The target is probable salivary secreted peptide isoform X1 from Copidosoma floridanum.

Target sequence: MYGWMKTLVQLSALLVAVDCGRMRTSFEVGHRHPAENLVEHAEEKGRGSPDYSLSFSRTYVGDNYQVITMVAVKDVIASGGGAYAAIVAGGPGQTYVTLTYTVLRHADFHYEVKVYGKPPAFHKIP

Starting nanobody (VHH), numbered sequentially: QVQLVESGGGLVQAGGSLRLSCAASGSTSSINAAGWYRQAPGKERELVAAIAFAGGITYYADSVKGRFTISRDNAKNTVYLQMNSLKPEDTAVYYCAAYDPLRDETYWGQGTQVTVSS

Backbone model:
Amino acid sequence: MYGWMKTLVQLSALLVAVDCGRMRTSFEVGHRHPAENLVEHAEEKGRGSPDYSLSFSRTYVGDNYQVITMVAVKDVIASGGGAYAAIVAGGPGQTYVTLTYTVLRHADFHYEVKVYGKPPAFHKIP
Amino acid sequence: QVQLVESGGGLVQAGGSLRLSCAASGSTSSINAAGWYRQAPGKERELVAAIAFAGGITYYADSVKGRFTISRDNAKNTVYLQMNSLKPEDTAVYYCAAYDPLRDETYWGQGTQVTVSS
Repeated sequence: MYGWMKTLVQLSALLVAVDCGRMRTSFEVGHRHPAENLVEHAEEKGRGSPDYSLSFSRTYVGDNYQVITMVAVKDVIASGGGAYAAIVAGGPGQTYVTLTYTVLRHADFHYEVKVYGKPPAFHKIP
Repeated sequence: QVQLVESGGGLVQAGGSLRLSCAASGSTSSINAAGWYRQAPGKERELVAAIAFAGGITYYADSVKGRFTISRDNAKNTVYLQMNSLKPEDTAVYYCAAYDPLRDETYWGQGTQVTVSS
């Protein structure tokens, strides 16, 4: 399982990195589902170092029952870049998601994170 | 081709009880799970309780554990939500949902208003 998740997370991070030359990006991974509801709504904000880029991680577990259908990460600051976020574990199909935030030197960051889930029994049978 | 009809909502004093019903009709044979959701004005819809038909496995949101019970009557194609010890914060429109995994379809009822006065 976990080797796969690293690969999927790296692909999601690459999609974020391709987002049009800005240092901060908004992105969504997964898709909306008719039975979804919001299981996590978080705000991540602060200031980077003047000397170094900084990275840190946050894990969002929601209600520890519902399976994630979509993760929406929104950069609330329109200041021209300096931070970005990437999924490094979990996400759609799991009950948790872990994001890594990277904040460049002299940058601020402010992200709104919404995680949507659905009951595990609400899944298609092949 | 599946219709869900909720009933049992209304106005009740805090501490009171209500029983919601969700009756399914139509092509219901492959439905394998149901849930009750609620949405209060200005808030996002939230899952209140769910039942997986195989094994009768249930889930409850922390805010309702010990007060609400989801149950199913197979003979009537009906799912219930028994709501006891009601609080004003339980005030919302309650929706039932049912899932057909063969069609990957979620069916919704029209909603029933529950209002809990202090």

All structures and binding effects described here are computed predictions, not measurements.

The first variant combines A34G in CDR1 with Y99F and P101W in CDR3, and is expected to reduce affinity sharply. In the parent sequence, A34 grazes target F122, Y99 packs against target F122 and H123 and hydrogen-bonds to the K124 backbone, and P101 rests on target I125, with a hydrogen bond between their backbones. The variant has no reliable binding pose. A lost hydroxyl, a bulky indole or a more flexible glycine could each be responsible.

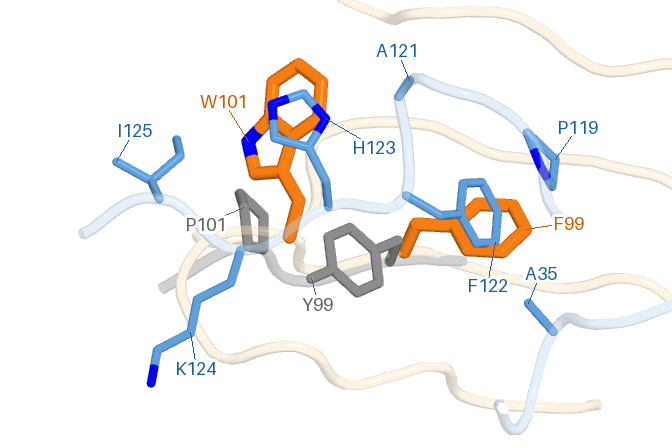
P101W and Y99F near target F122 to I125, overlaid on the parent pose, with old side chains gray, new ones orange and target residues blue. These views use one predicted model apiece and draw its polar contacts as dashes; the text follows the consensus of the predictions, so the two can differ.

Y59K, in CDR2, is strongly disfavored by the calculation. The tyrosine lies against target Y65 and hydrogen-bonds to target D63. Lysine could in principle pair with the aspartate, but no convincing complex emerges, which suggests that a flexible, charged chain cannot replace the ring against Y65.

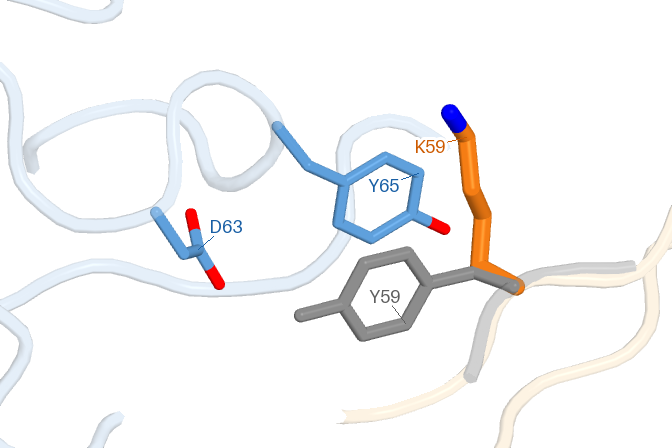
Y59K beside target D63 and Y65, overlaid on the parent pose.

The CDR1 substitution A33L is predicted to be very harmful. The alanine methyl group touches target F122, and with leucine the nanobody finds no dependable placement. Both side chains are nonpolar, so the likely problem is size.

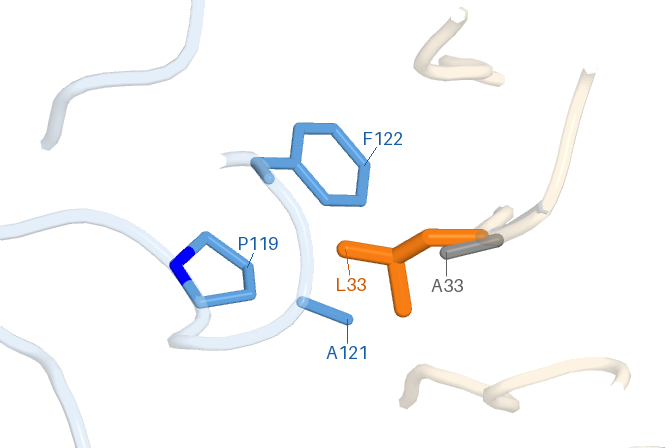
A33L near target P119, A121 and F122, overlaid on the parent pose.

Together, N32D, A33S and A97S are expected to reduce affinity greatly. Binder N32 brushes target A121, while A33 packs on target F122 and A97, in CDR3, just reaches it. The substitutions bring a charge and two hydroxyls near this nonpolar patch, which may explain why the pose becomes uncertain, though their effects cannot be separated.

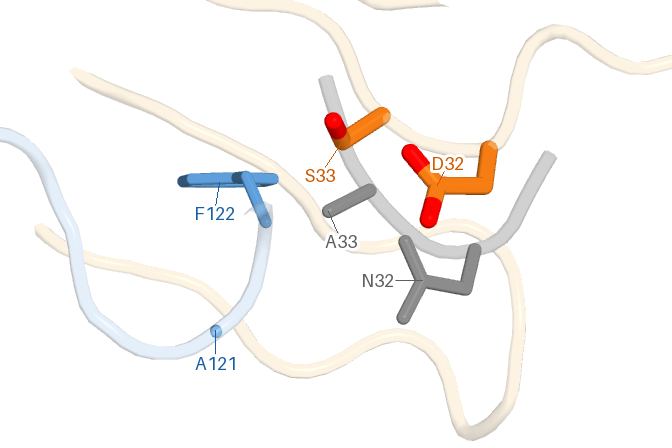
A33S and N32D near target A121 and F122.

The calculation heavily disfavors Y99R. Arginine can donate hydrogen bonds, but it probably cannot reproduce the fit of the tyrosine ring against target F122 and H123 while also reaching the K124 backbone. No well-defined complex is obtained.

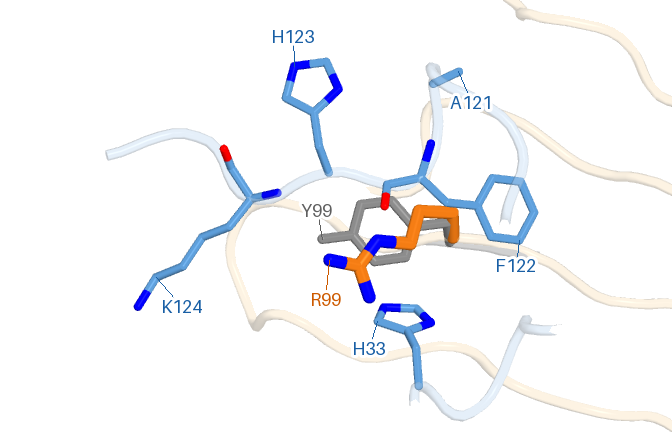
Y99R near target F122, H123 and K124, overlaid on the parent pose.

With A33K, a large drop in affinity is expected. The compact contact with target F122 gives way to an unresolved pose. Lysine and leucine differ in polarity yet fare alike, strengthening the inference that there is little room here.

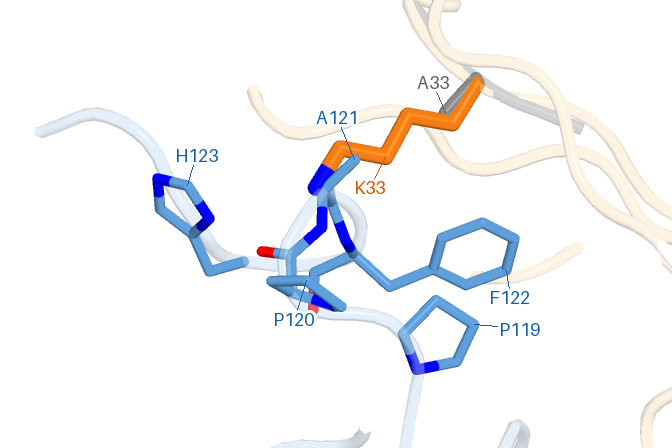
A33K near target P119 to H123, overlaid on the parent pose.

A variant carrying Y59F, Y99F and L102Y is predicted to be severely harmful. The two phenylalanines keep their rings but lack the hydroxyls that presumably bond to target D63 and the K124 backbone. Binder L102, in CDR3, has no consistent target contact to lose. The missing hydroxyls are plausible causes, but with no trustworthy pose and three changes at once, none can be singled out.

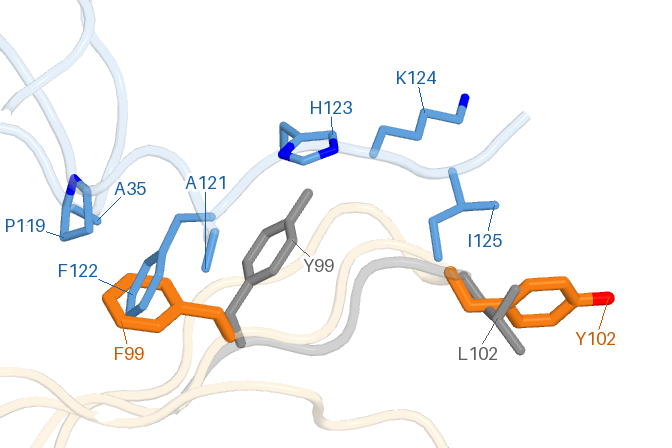
L102Y and Y99F near target F122 to I125, overlaid on the parent pose.

The combination of A52W, Y59W and P101M is also strongly disfavored in the calculation. It places a large indole at a CDR2 position that only skims target A121, enlarges the ring beside target D63 and Y65, and replaces the rigid proline on target I125. Crowding at position 52 is one possibility, but the modelled binding mode is too uncertain to tell.

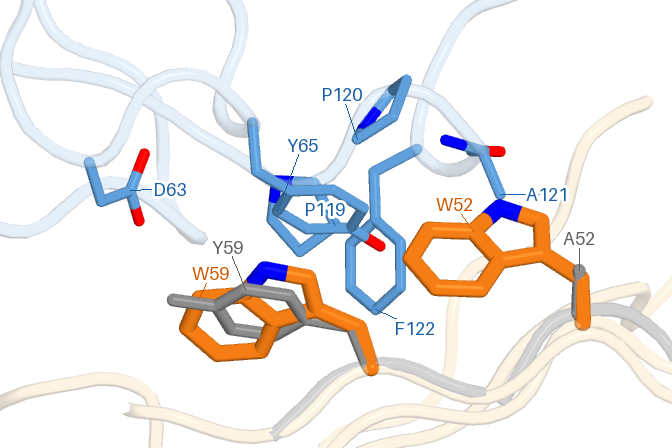
A52W and Y59W near target D63, Y65 and P119 to F122, overlaid on the parent pose.

Y99V is expected to reduce affinity substantially. Valine is hydrophobic, but it is probably too short to cover target F122 and H123, and its side chain cannot bond to the K124 backbone. Again no reliable pose is found.

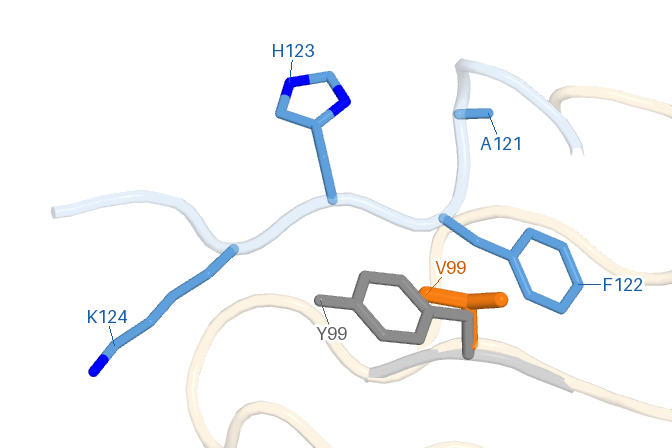
Y99V near target A121 to K124, overlaid on the parent pose.

P101Q is favored by the calculation and becomes part of the parent sequence. Where proline packed on target I125 and shared a backbone hydrogen bond with it, glutamine makes only light contact with target H123, K124 and I125. Elsewhere, binder N32 gains a hydrogen bond to the target A121 backbone, while framework Y37 loses one to the target A35 backbone. The local contacts do not explain the gain, although removing proline may let CDR3 settle differently.

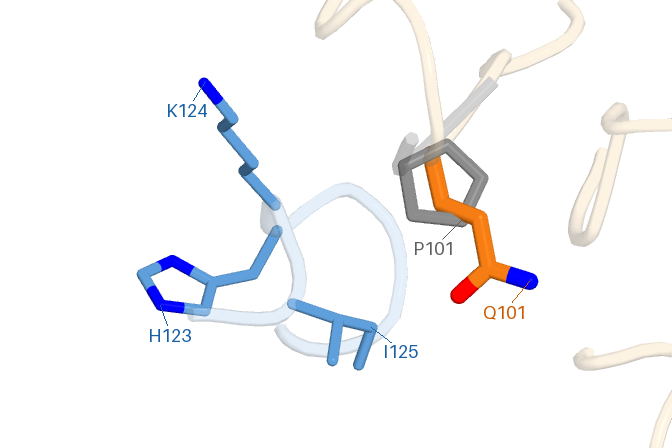
P101Q beside target H123, K124 and I125.

On this new parent sequence, N32L, D104Y and T106W are together predicted to be highly harmful. Leucine cannot form the side-chain hydrogen bond from N32 to target A121. In CDR3, D104 lies against target K124, a complementary charge, and T106 against target A35 and F122. Large aromatics may crowd both sites, but the variant yields no credible complex from which to judge.

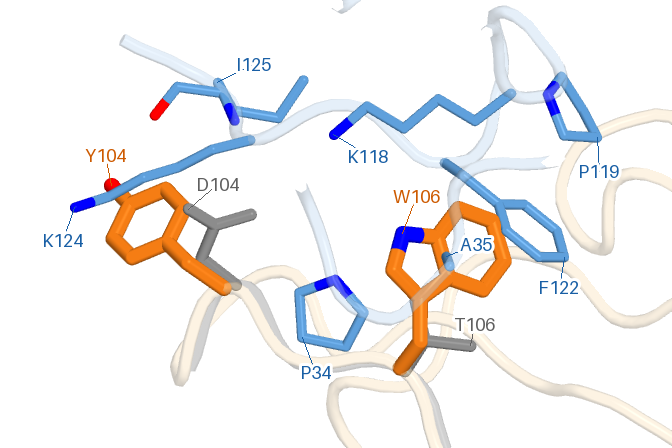
T106W and D104Y near target P34, A35, F122 and K124, overlaid on the parent pose.

For Y99T, the calculation predicts a steep loss of affinity. The parent tyrosine now packs along target F122, H123 and K124 and still bonds to the K124 backbone. Threonine offers a hydroxyl on a much shorter side chain and gives no settled pose, suggesting that reach and ring surface matter.

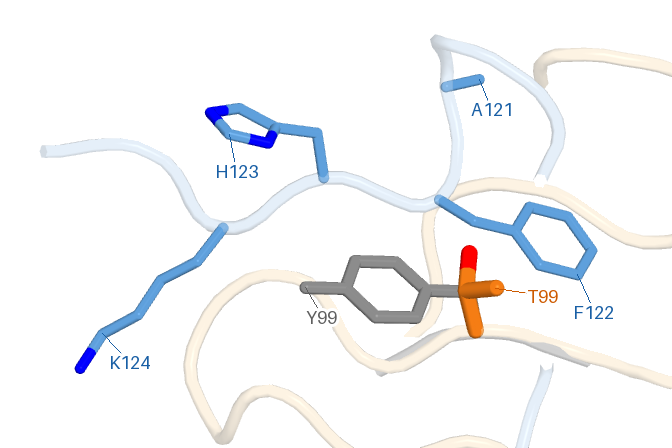
Y99T near target A121 to K124, overlaid on the parent pose.

The CDR3 substitutions Y99R, Q101S and R103S are jointly expected to reduce affinity by a wide margin, leaving the pose undetermined. Binder Q101 touches the target only lightly and R103 has no lasting contact. Since Y99R was very harmful alone in an earlier prediction, losing the tyrosine could account for the whole result.

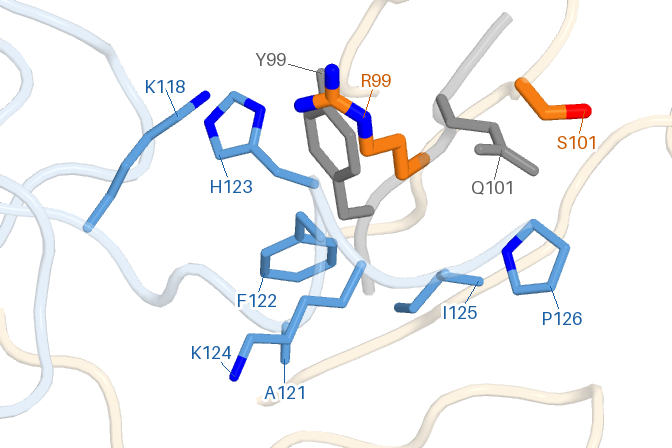
Y99R and Q101S near target A121 to P126.

A97W is predicted to be very harmful. The alanine sits at the edge of contact with target F122, but tryptophan produces no dependable complex. A light contact need not mean spare room, and the indole probably crowds F122 or neighboring binder residues.

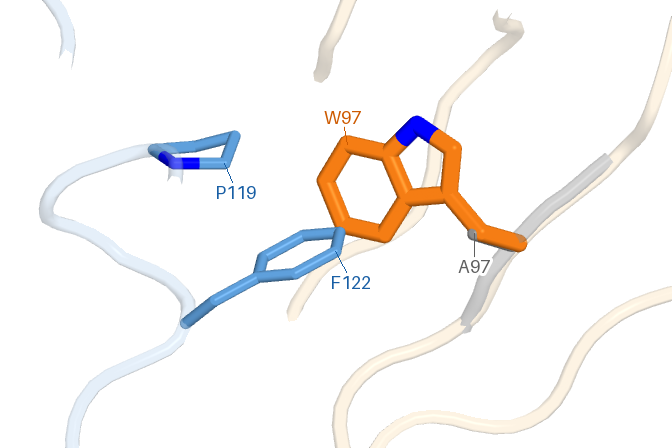
A97W near target P119 and F122, overlaid on the parent pose.

L102Y alone is expected to enhance affinity and is carried forward. Leucine had no steady partner, whereas tyrosine packs against target I125, plausibly because its longer, flat side chain reaches that nonpolar surface. Framework Y37 and R45 regain hydrogen bonds to the backbone of target A35 and P34, respectively, while binder T106 loses its packing on A35. The earlier poor result with L102Y therefore more likely came from the accompanying phenylalanines, although the parent sequence also differed.

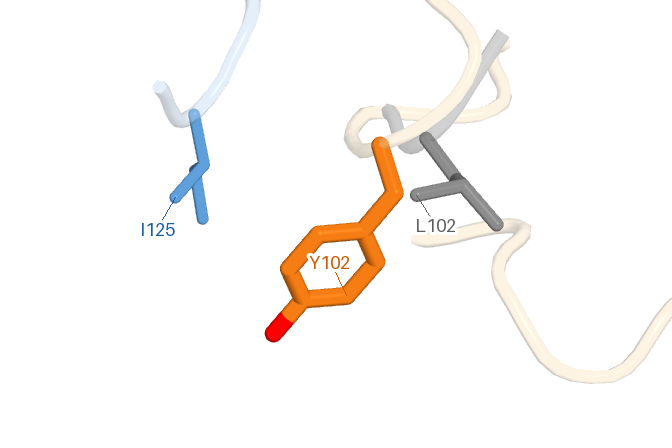
L102Y beside target I125.

Adding G55D, Y59W and T106V is predicted to be helpful, and all three are retained. Position 55, in CDR2, has no steady target contact before or after. W59 gives up the hydrogen bond to target D63 but packs on both D63 and Y65, while framework L47 loses its contact with Y65. Binder T106 packed only on target P34 in the parent sequence, whereas V106 covers P34, A35 and F122. Replacing a hydroxyl with a methyl suits that nonpolar patch, but no substitution can be credited alone. The result does suggest that the D63 hydrogen bond is dispensable when a broad ring remains.

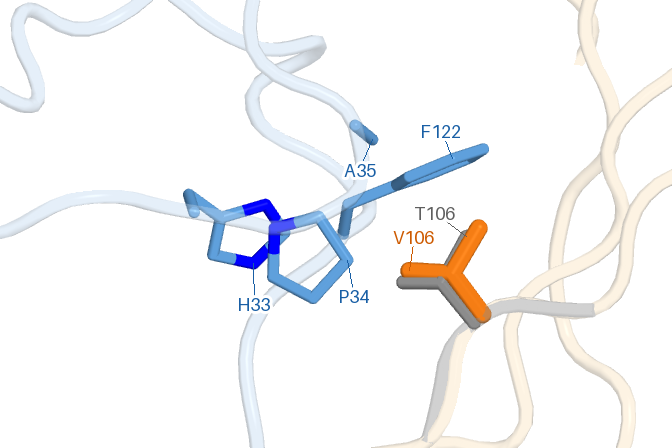
T106V beside target H33, P34, A35 and F122.

The best design carries G55D, Y59W, P101Q, L102Y and T106V and is favored far above the starting nanobody by the calculation. Its interface is confidently modelled, with Q101 now packing on target I125 and forming the backbone hydrogen bond once made by proline.

Final sequence: QVQLVESGGGLVQAGGSLRLSCAASGSTSSINAAGWYRQAPGKERELVAAIAFADGITWYADSVKGRFTISRDNAKNTVYLQMNSLKPEDTAVYYCAAYDQYRDEVYWGQGTQVTVSS

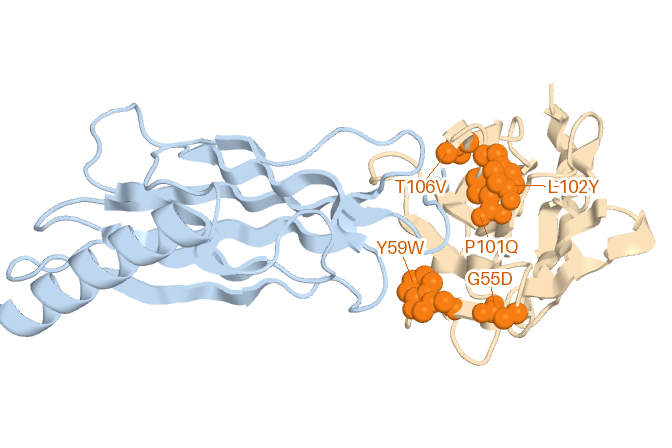
The final complex, with the target pale blue, the binder pale orange and side chains that differ from the start as orange spheres.

The predictions favor a binder that fits closely along target A121 to I125. Binder position 99 wants tyrosine, which combines ring packing on F122 and H123 with a hydrogen bond to the K124 backbone. Around F122, small alanines at 33 and 97 are preferred, and valine at 106 is well accommodated. Glutamine at 101 and tyrosine at 102 suit target I125, while N32 bonds to the A121 backbone and D104 lies against K124.

Target D63 and Y65 appear to want a broad aromatic ring at binder position 59, either tyrosine or tryptophan. Framework Y37, E44, R45, L47 and W108 complete the interface, chiefly along target P34 to L38, though none was varied. The changes to avoid, according to the predictions, are larger side chains at 33 or 97, lysine at 59, and short or charged replacements for Y99.